# Designing a minibinder for the ribonuclease P protein component

The target is the ribonuclease P protein component from a Bacteroidales bacterium.

Target sequence: MRLFFGKSEKLTSEKEIDQLFLKGRSSFLYPIKSIYLINEEEATGSRVLITVSKKNLKNASDRNLVKRRLREAYRINSHQLKETLTEKNLNISLAFIYSSSKIISFDKIETLVIKHLSNLTAIIEKRE

Starting binder sequence: DEEEEFEEILRVVEEFQADDARIARRILRTWRAAGLSLAEIFERFQEYFGTPPNAPEFLERLRQ

In silico complex, binder last:
């Protein structure tokens, strides 16, 4: 049985991005910034945006490599967050922004993503 | 004028976020529609995405 994935192509995703960057709260663990917004909407599930500026990494292949590492780190380590959100009947909009001109290893990216997600899960667990 | 300065901010942002330029433009327009000043918009962009060239000089002009 496959784990389900949220709806990625809906027009409402642009509205969620707008609200995320307007009202979201940020955290920075160099070189990865996260921005999150907790939603009570049931319909779309949790969504992740990943971005790398062209200034920091000029080669598109390097930017794509970092994006893939961030996506994989999130995929592997997001199960606790998703379970907590489901228990609370919540959804989240989340962005990761990579802010370095150096490509760091998958292990370092994963460590930072785990810290971001653990901190966020703790925030959600304290929420009523 | 203020519209011309906003378009300049958009151009700077789109060059720096080329792969995600459409998303970046949308975010800045949302901030402007929400009432953030051009200086606040550029400052928040820098906080999230990093400092473009000539940012201190540009910010000083925006704050006037």
């Amino acid at each position: 049985m496959r784990l389900f994935f949220g709806k990625s192509e809906k027009l409402t995703s642009e509205k969620e991005i707008d609200q995320l960057f307007l009202k979201g709260r940020s955290s920075f663990l160099y070189p990865i910034k996260s921005i999150y917004l907790i939603n009570e909407e049931e319909a779309t599930g949790s969504r992740v945006l990943i971005t790398v500026s062209k200034k920091n990494l000029k080669n598109a292949s390097d930017r794509n490599l970092v994006k893939r590492r961030l996506r994989e780190a999130y995929r592997i380590n997001s199960h606790q967050l998703k379970e907590t959100l489901t228990e609370k009947n919540l959804n989240i909009s989340l962005a990761f922004i990579y802010s370095s001109s150096k490509i760091i290893s998958f292990d370092k990216i994963e460590t930072l993503v785990i810290k971001h997600l653990s901190n966020l899960t703790a925030i959600i667990e304290k929420r009523e | 004028d203020e519209e011309e300065e906003f378009e300049e901010i958009l151009r700077v942002v789109e060059e720096f976020q080329a792969d995600d330029a459409r998303i970046a433009r949308r975010i800045l327009r949302t901030w402007r529609a929400a009432g953030l000043s051009l200086a606040e918009i550029f400052e928040r962009f820098q906080e999230y995405f990093g400092t473009p060239p000539n940012a201190p000089e540009f910010l000083e002009r925006l704050r006037q």

All structures and binding effects described here are predicted by computation, not measured in a laboratory.

1. What does p.Tyr48Val do to the binder's third helix, where Tyr48 rests against the target's Phe21, Lys33 and Ile35? Predicted binding is reduced, so the starting design remains the baseline, the design to beat. The variant finds no reliable position on the target. Valine's shorter reach may cost contacts that nothing else in this design replaces.

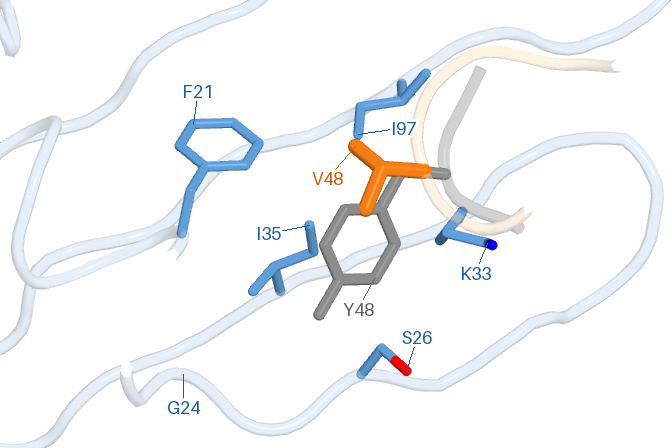
The binder's p.Tyr48Val near target Phe21, Lys33 and Ile35, with the old side chain in gray, the new one in orange and target residues in blue. Here and below, any dashes link polar atoms that lie close in one sampled model; the discussion ignores those that don't recur across predictions.

2. Glu15 in the binder's first helix only grazes target Lys54, while Trp31 in its second lies against target Phe21 and Leu22 and hydrogen-bonds to the Phe21 backbone. How does p.Glu15Asp/p.Trp31Arg fare? The pair is expected to hurt, and its placement is uncertain. A charged arginine seems a poor partner for two hydrophobic residues, though the two mutations cannot be judged separately.

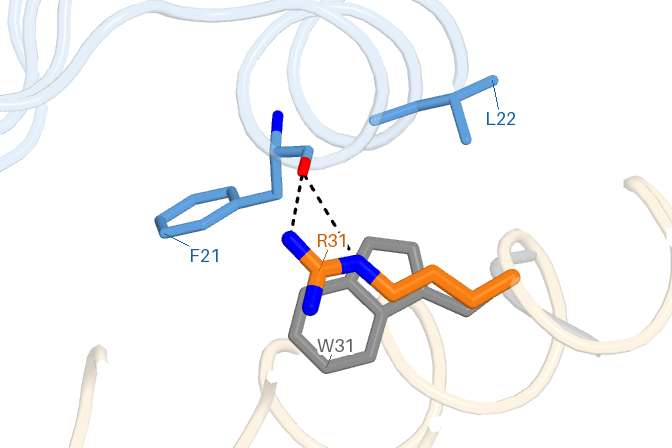
The binder's p.Trp31Arg beside target Phe21 and Leu22.

3. What follows from p.Arg22His/p.Ile27Gln in the binder's second helix, where Arg22 forms a salt bridge with target Glu14 and Ile27 touches target Phe21? This variant is expected to be a weaker binder, with no dependable binding geometry. Histidine is mostly uncharged and glutamine is polar, so the loss could be electrostatic, hydrophobic or both.

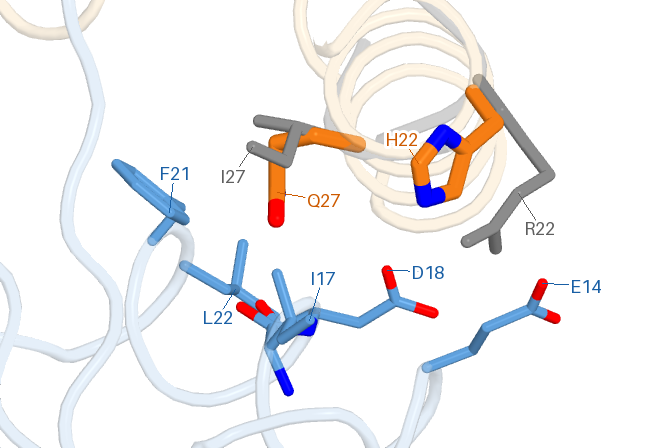
The binder's p.Arg22His/p.Ile27Gln near target Glu14, Asp18 and Phe21.

4. The binder's Trp31 covers target Phe21 and Leu22, and Ala34, a helical turn away, also meets Leu22. What about p.Trp31Phe/p.Ala34His? Predicted binding is reduced, and the complex is poorly defined. Phenylalanine cannot donate tryptophan's hydrogen bond to the target backbone, and histidine may crowd Leu22; either could be responsible.

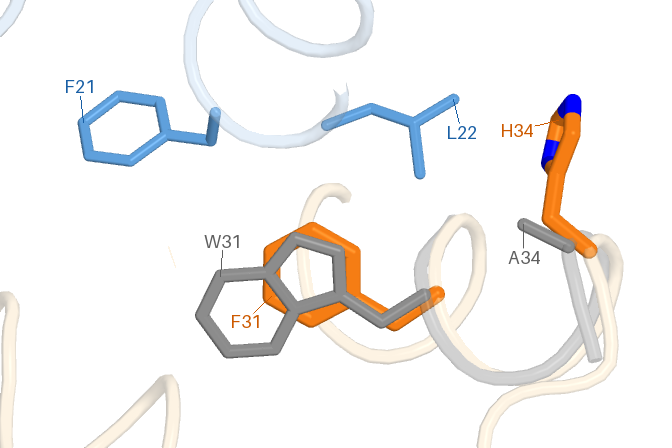
The binder's p.Trp31Phe/p.Ala34His beside target Phe21 and Leu22.

5. In the binder's third helix, Arg44 hydrogen-bonds to the backbone of target Phe21 and Leu22, while Phe49 sits against target Phe21, Thr51 and Ile97. Where does p.Arg44Lys/p.Phe49His lead? It is expected to hurt, leaving no trustworthy arrangement of the two proteins. Histidine's polar ring may suit this largely hydrophobic patch poorly, but this round alone cannot assign the blame.

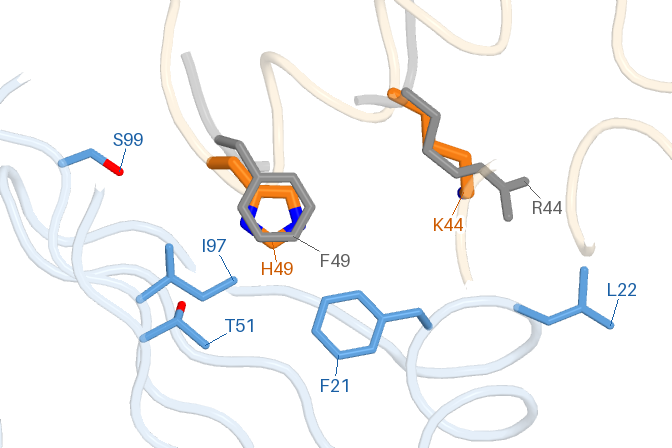
The binder's p.Arg44Lys/p.Phe49His near target Phe21, Leu22, Thr51 and Ile97.

6. Arg26, in the binder's second helix, lies against target Glu14 and Asp18 and forms salt bridges with both. What does p.Arg26Ser change? Predicted binding is improved, and this becomes the baseline. Ser26 hydrogen-bonds to Asp18, the binder's Ile23 reaches target Ile17, and its Ile27 gains a backbone hydrogen bond to Asp18, although its Asp20 loses a salt bridge to target Lys67. A smaller side chain probably lets the two helices sit closer.

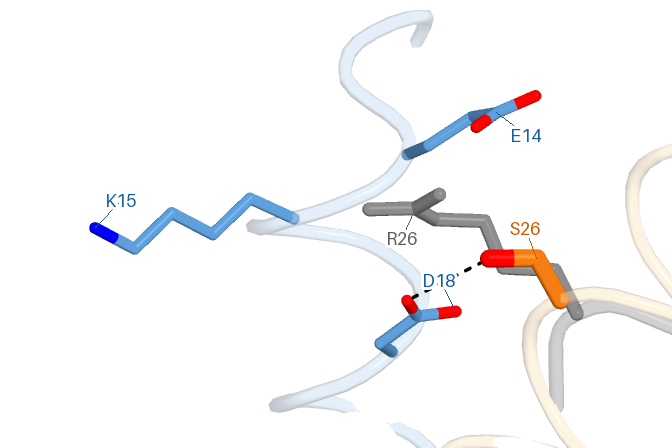
The binder's p.Arg26Ser near target Glu14, Lys15 and Asp18.

7. The binder's Arg44 now hydrogen-bonds to the backbone of target Leu22. How does p.Arg44Lys do alone? Predicted binding is essentially unchanged, and the baseline stays. Lysine only brushes target Phe21 and Leu22, so the hydrogen bond seems dispensable here. That points toward p.Phe49His as the trouble in round 5, though the baseline was different then.

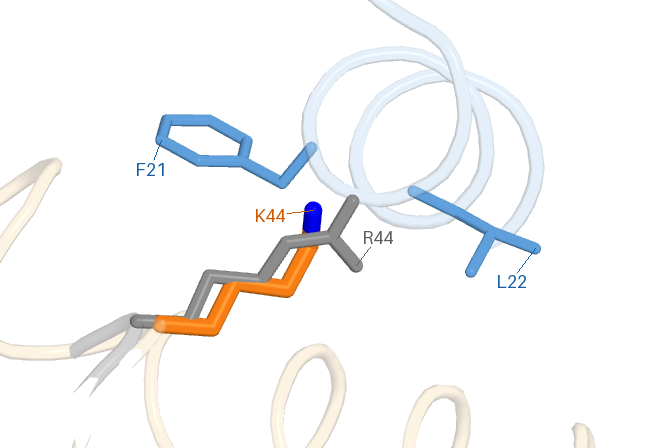
The binder's p.Arg44Lys beside target Phe21 and Leu22.

8. Phe16, in the binder's first helix, touches Ser53 and Lys55 in a target loop and shares a backbone hydrogen bond with Lys54. The binder's Ile27 meets target Ile17, Asp18 and Phe21. What comes of p.Phe16Lys/p.Ile27Phe? Predicted binding is greatly reduced, with no credible placement. Lysine may be repelled by the positively charged loop, and phenylalanine may be too bulky between the helices.

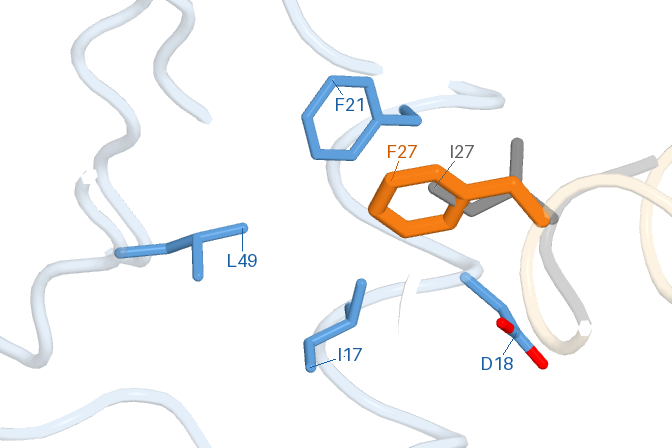
The binder's p.Ile27Phe near target Ile17, Asp18, Phe21 and Leu49.

9. The binder's Trp31 and Tyr48 both touch target Phe21, with the first also reaching Leu22 and the second Ile35. What is the effect of p.Trp31Val/p.Tyr48Lys? The variant is expected to be a much weaker binder, and it does not settle on the target. Losing both rings may uncover too much hydrophobic surface, while the new lysine could repel target Lys33.

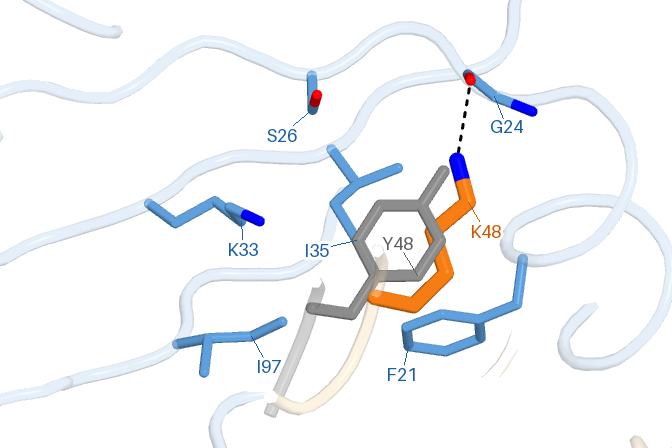
The binder's p.Tyr48Lys near target Phe21, Lys33 and Ile35.

10. And p.Phe16His/p.Ala34Asn, which changes the binder's ring against target Ser53 and Lys55 and its small contact with target Leu22? The pair is expected to help, and both mutations join the baseline. His16 and Asn34 keep their predecessors' contacts. The binder's Ser26 now touches target Glu14, while its Ile27 loses the hydrogen bond to target Asp18. These shifts do not clearly explain the gain.

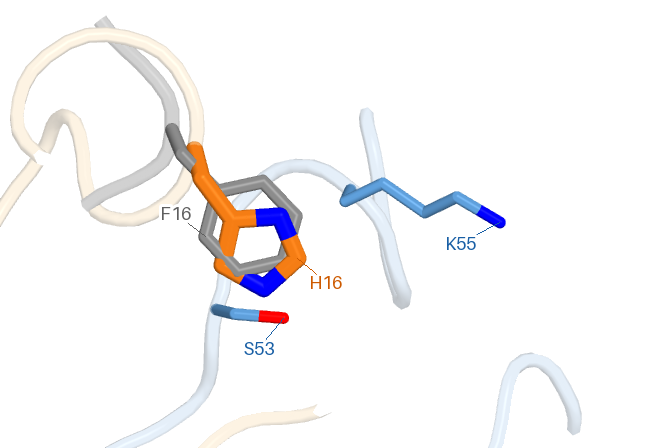
The binder's p.Phe16His beside target Ser53 and Lys55.

11. The binder's His16 lies along target Ser53 to Lys55, and its Tyr48 against target Phe21, Lys33 and Ile35. How does p.His16Lys/p.Tyr48Met compare? Predicted binding is sharply reduced, and no clear complex emerges. As in round 8, a lysine faces a lysine-rich loop, which suggests charge repulsion, but the methionine may contribute too.

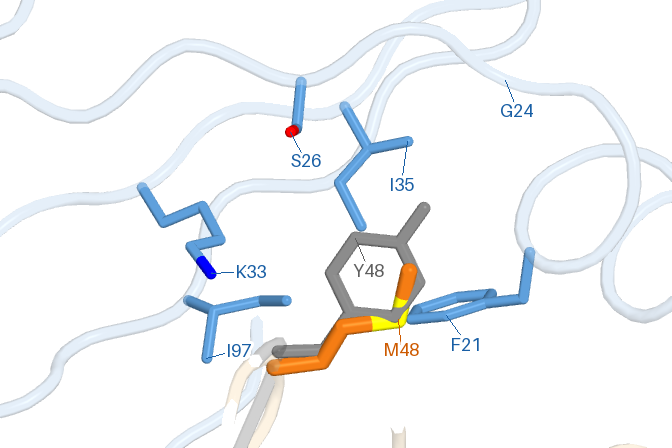
The binder's p.Tyr48Met near target Phe21, Lys33 and Ile35.

12. What happens with p.Asn34Thr/p.Arg44Val, given that the binder's Asn34 touches target Leu22 and its Arg44 hydrogen-bonds to that residue's backbone? The combination is expected to hurt badly, and its position on the target is unresolved. Since lysine was tolerated at 44, the lost hydrogen bond is an unlikely full explanation. Both new side chains branch near the backbone, which can destabilize helices.

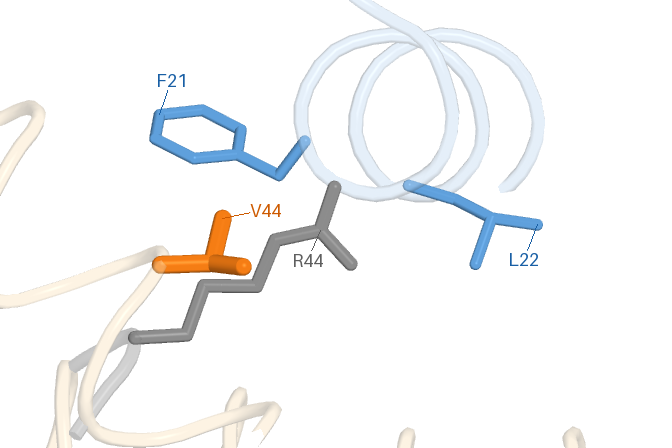
The binder's p.Arg44Val, overlaid on the earlier design's pose, beside target Phe21 and Leu22.

13. Asp20, in the loop after the binder's first helix, hydrogen-bonds to target Thr51, and its Tyr48 still meets target Phe21, Lys33 and Ile35. What does p.Asp20Thr/p.Tyr48Met bring? This is expected to be a far weaker binder. Thr20 scarcely reaches Thr51, and Met48 keeps Phe21 and Ile35 but not Lys33. Removing a negative charge near the target's basic residues may matter, though methionine appears in both this setback and round 11.

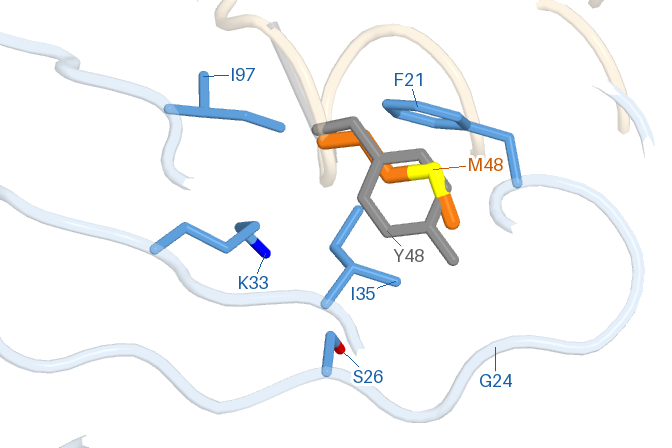
The binder's p.Tyr48Met with target Phe21, Lys33, Ile35 and Ile97.

14. Gln17, in the binder's first helix, touches target Ser53. What if it changes along with Tyr48, the ring against target Phe21, Lys33 and Ile35, in p.Gln17Met/p.Tyr48Thr? Predicted binding is improved, and the pair is carried forward. Met17 makes no lasting contact, and Thr48 touches only Phe21. The binder's Asp20 regains its salt bridge with target Lys67 and rests on target Thr51 without a hydrogen bond, while its Asp19 and Ser26 lose some packing. The restored bridge may help, but the contacts do not explain why this pair does better than valine at 48 did.

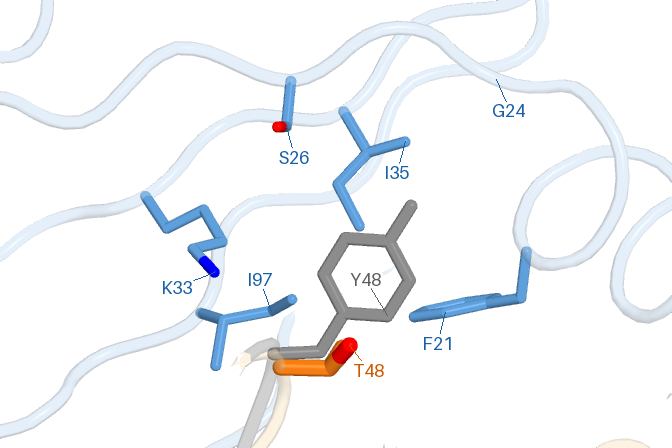
The binder's p.Tyr48Thr near target Phe21, Lys33 and Ile35.

15. What does p.Ile27Gly do where the binder's second helix meets target Ile17 and Phe21? Predicted binding is heavily reduced, with no convincing fit to the target. Glycine leaves no side chain to fill this hydrophobic space and tends to loosen helices. This single mutation suggests that Ile27 also mattered in rounds 3 and 8.

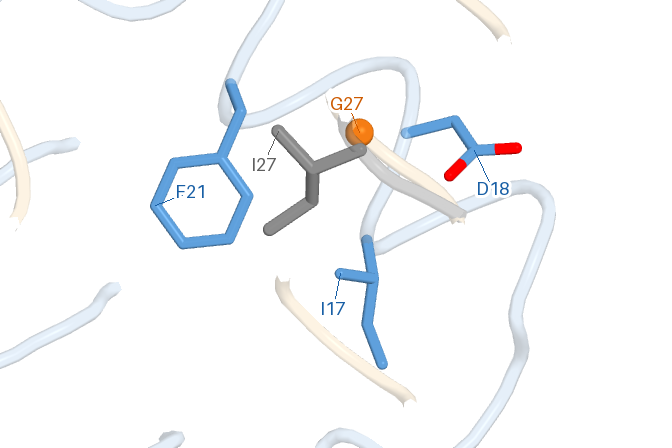
The binder's p.Ile27Gly near target Ile17, Asp18 and Phe21.

16. The binder's His16 follows the target loop from Ser53 to Lys55, and its Asp20 contacts target Thr51 and Lys67. How does p.His16Thr/p.Asp20Gly turn out? It is expected to hurt. Thr16 keeps only the backbone hydrogen bond to target Lys54, Gly20 has no stable contact, and the binder's Asp19 loses its salt bridge to target Arg63. Both the ring and the acid plausibly help hold this region.

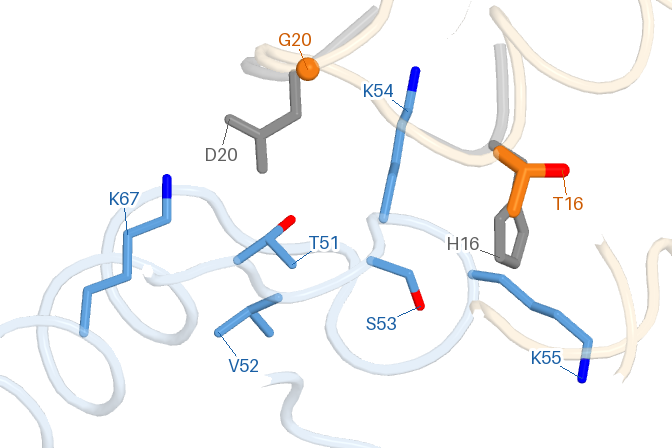
The binder's p.His16Thr/p.Asp20Gly near target Thr51, Ser53, Lys54, Lys55 and Lys67.

17. In two binder loops, Ala18 rests on target Lys54 and the binder's own Thr51 grazes target Lys55. What results from p.Ala18Gly/p.Thr51Pro? The variant is expected to be a stronger binder and becomes the baseline. Both new residues make only glancing contact. However, the binder's His16 trades its contact with target Ser53 for a backbone hydrogen bond to Lys55, and its Ser26 again touches target Glu14. Flexible glycine, rigid proline or both may reshape the loops favorably.

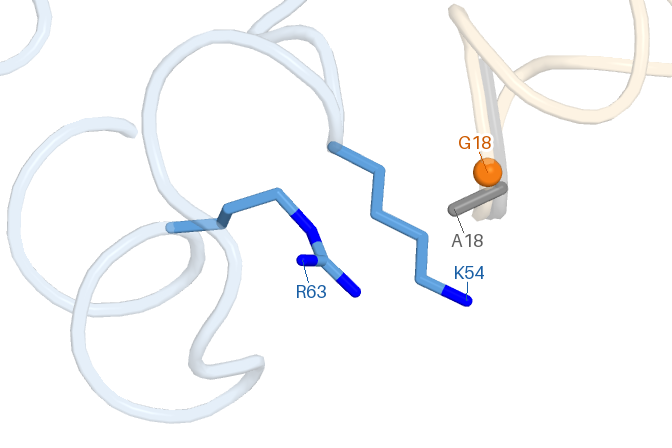
The binder's p.Ala18Gly near target Lys54 and Arg63.

18. Pro53, in the loop after the binder's third helix, lies against target Lys55. What difference does p.Pro53Asp make? Predicted binding is improved, and the mutation is kept. Asp53 forms a salt bridge with Lys55, and the binder's Met17 gains a backbone hydrogen bond to target Lys54. Matching the loop's positive charge with an acid is the likely benefit.

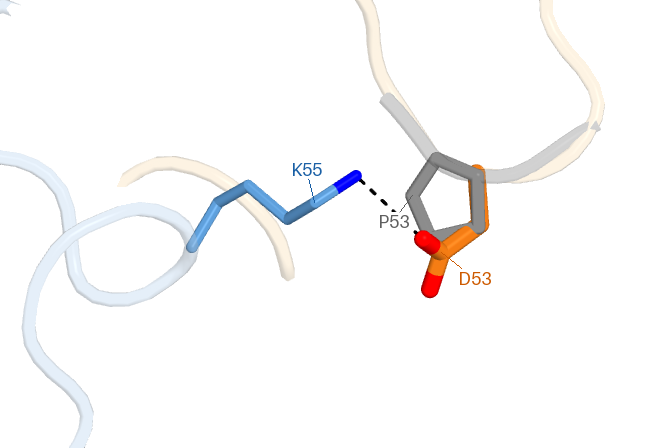
The binder's p.Pro53Asp beside target Lys55.

19. How does p.Phe49Lys affect the binder's third helix, where Phe49 presses against target Phe21 and Ile97? It is expected to hurt severely, so the baseline is retained. No well-defined complex remains. Burying a charge against these hydrophobic residues is probably costly, consistent with the suspicion that fell on histidine at this position.

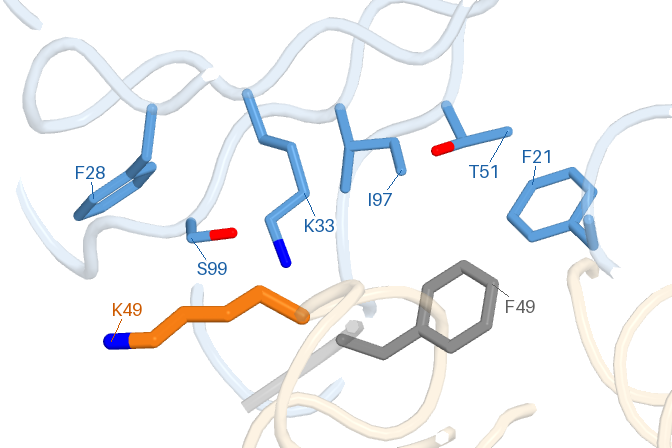
The binder's p.Phe49Lys near target Phe21, Lys33, Thr51 and Ile97.

The best design overall comes from round 18. It is expected to be a much stronger binder than the starting design, and its interface is predicted with confidence.

Final binder sequence: DEEEEFEEILRVVEEHMGDDARIARSILRTWRANGLSLAEIFERFQETFGPPDNAPEFLERLRQ

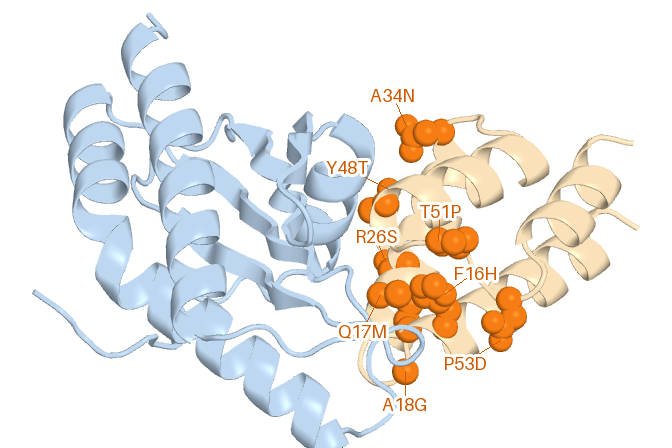
The final complex, with the target in pale blue, the binder in pale orange and side chains that differ from the start as orange spheres.

The predictions favor a hydrophobic center around target Phe21, supplied by the binder's Ile27, Trp31 and Phe49. The evidence is most direct for positions 27 and 49, since Trp31 was only changed in pairs. Beside this center, they favor a small hydrogen-bonding serine at binder position 26, facing target Asp18, while the binder's Arg22 pairs with target Glu14. Position 44 accepts arginine or lysine, and position 48 can do without a ring, at least as threonine accompanied by Met17.

Toward the target's basic residues, the predictions favor acids: the binder's Asp19 for Arg63, Asp20 for Lys67 and Asp53 for Lys55. They also favor a ring at binder position 16, with backbone hydrogen bonds to the target's Lys54 and Lys55. They argue against glycine at 27 and lysine at 49 and, less certainly because other mutations came with them, against lysine at 16, methionine at 48 and giving up Trp31 or Asp20.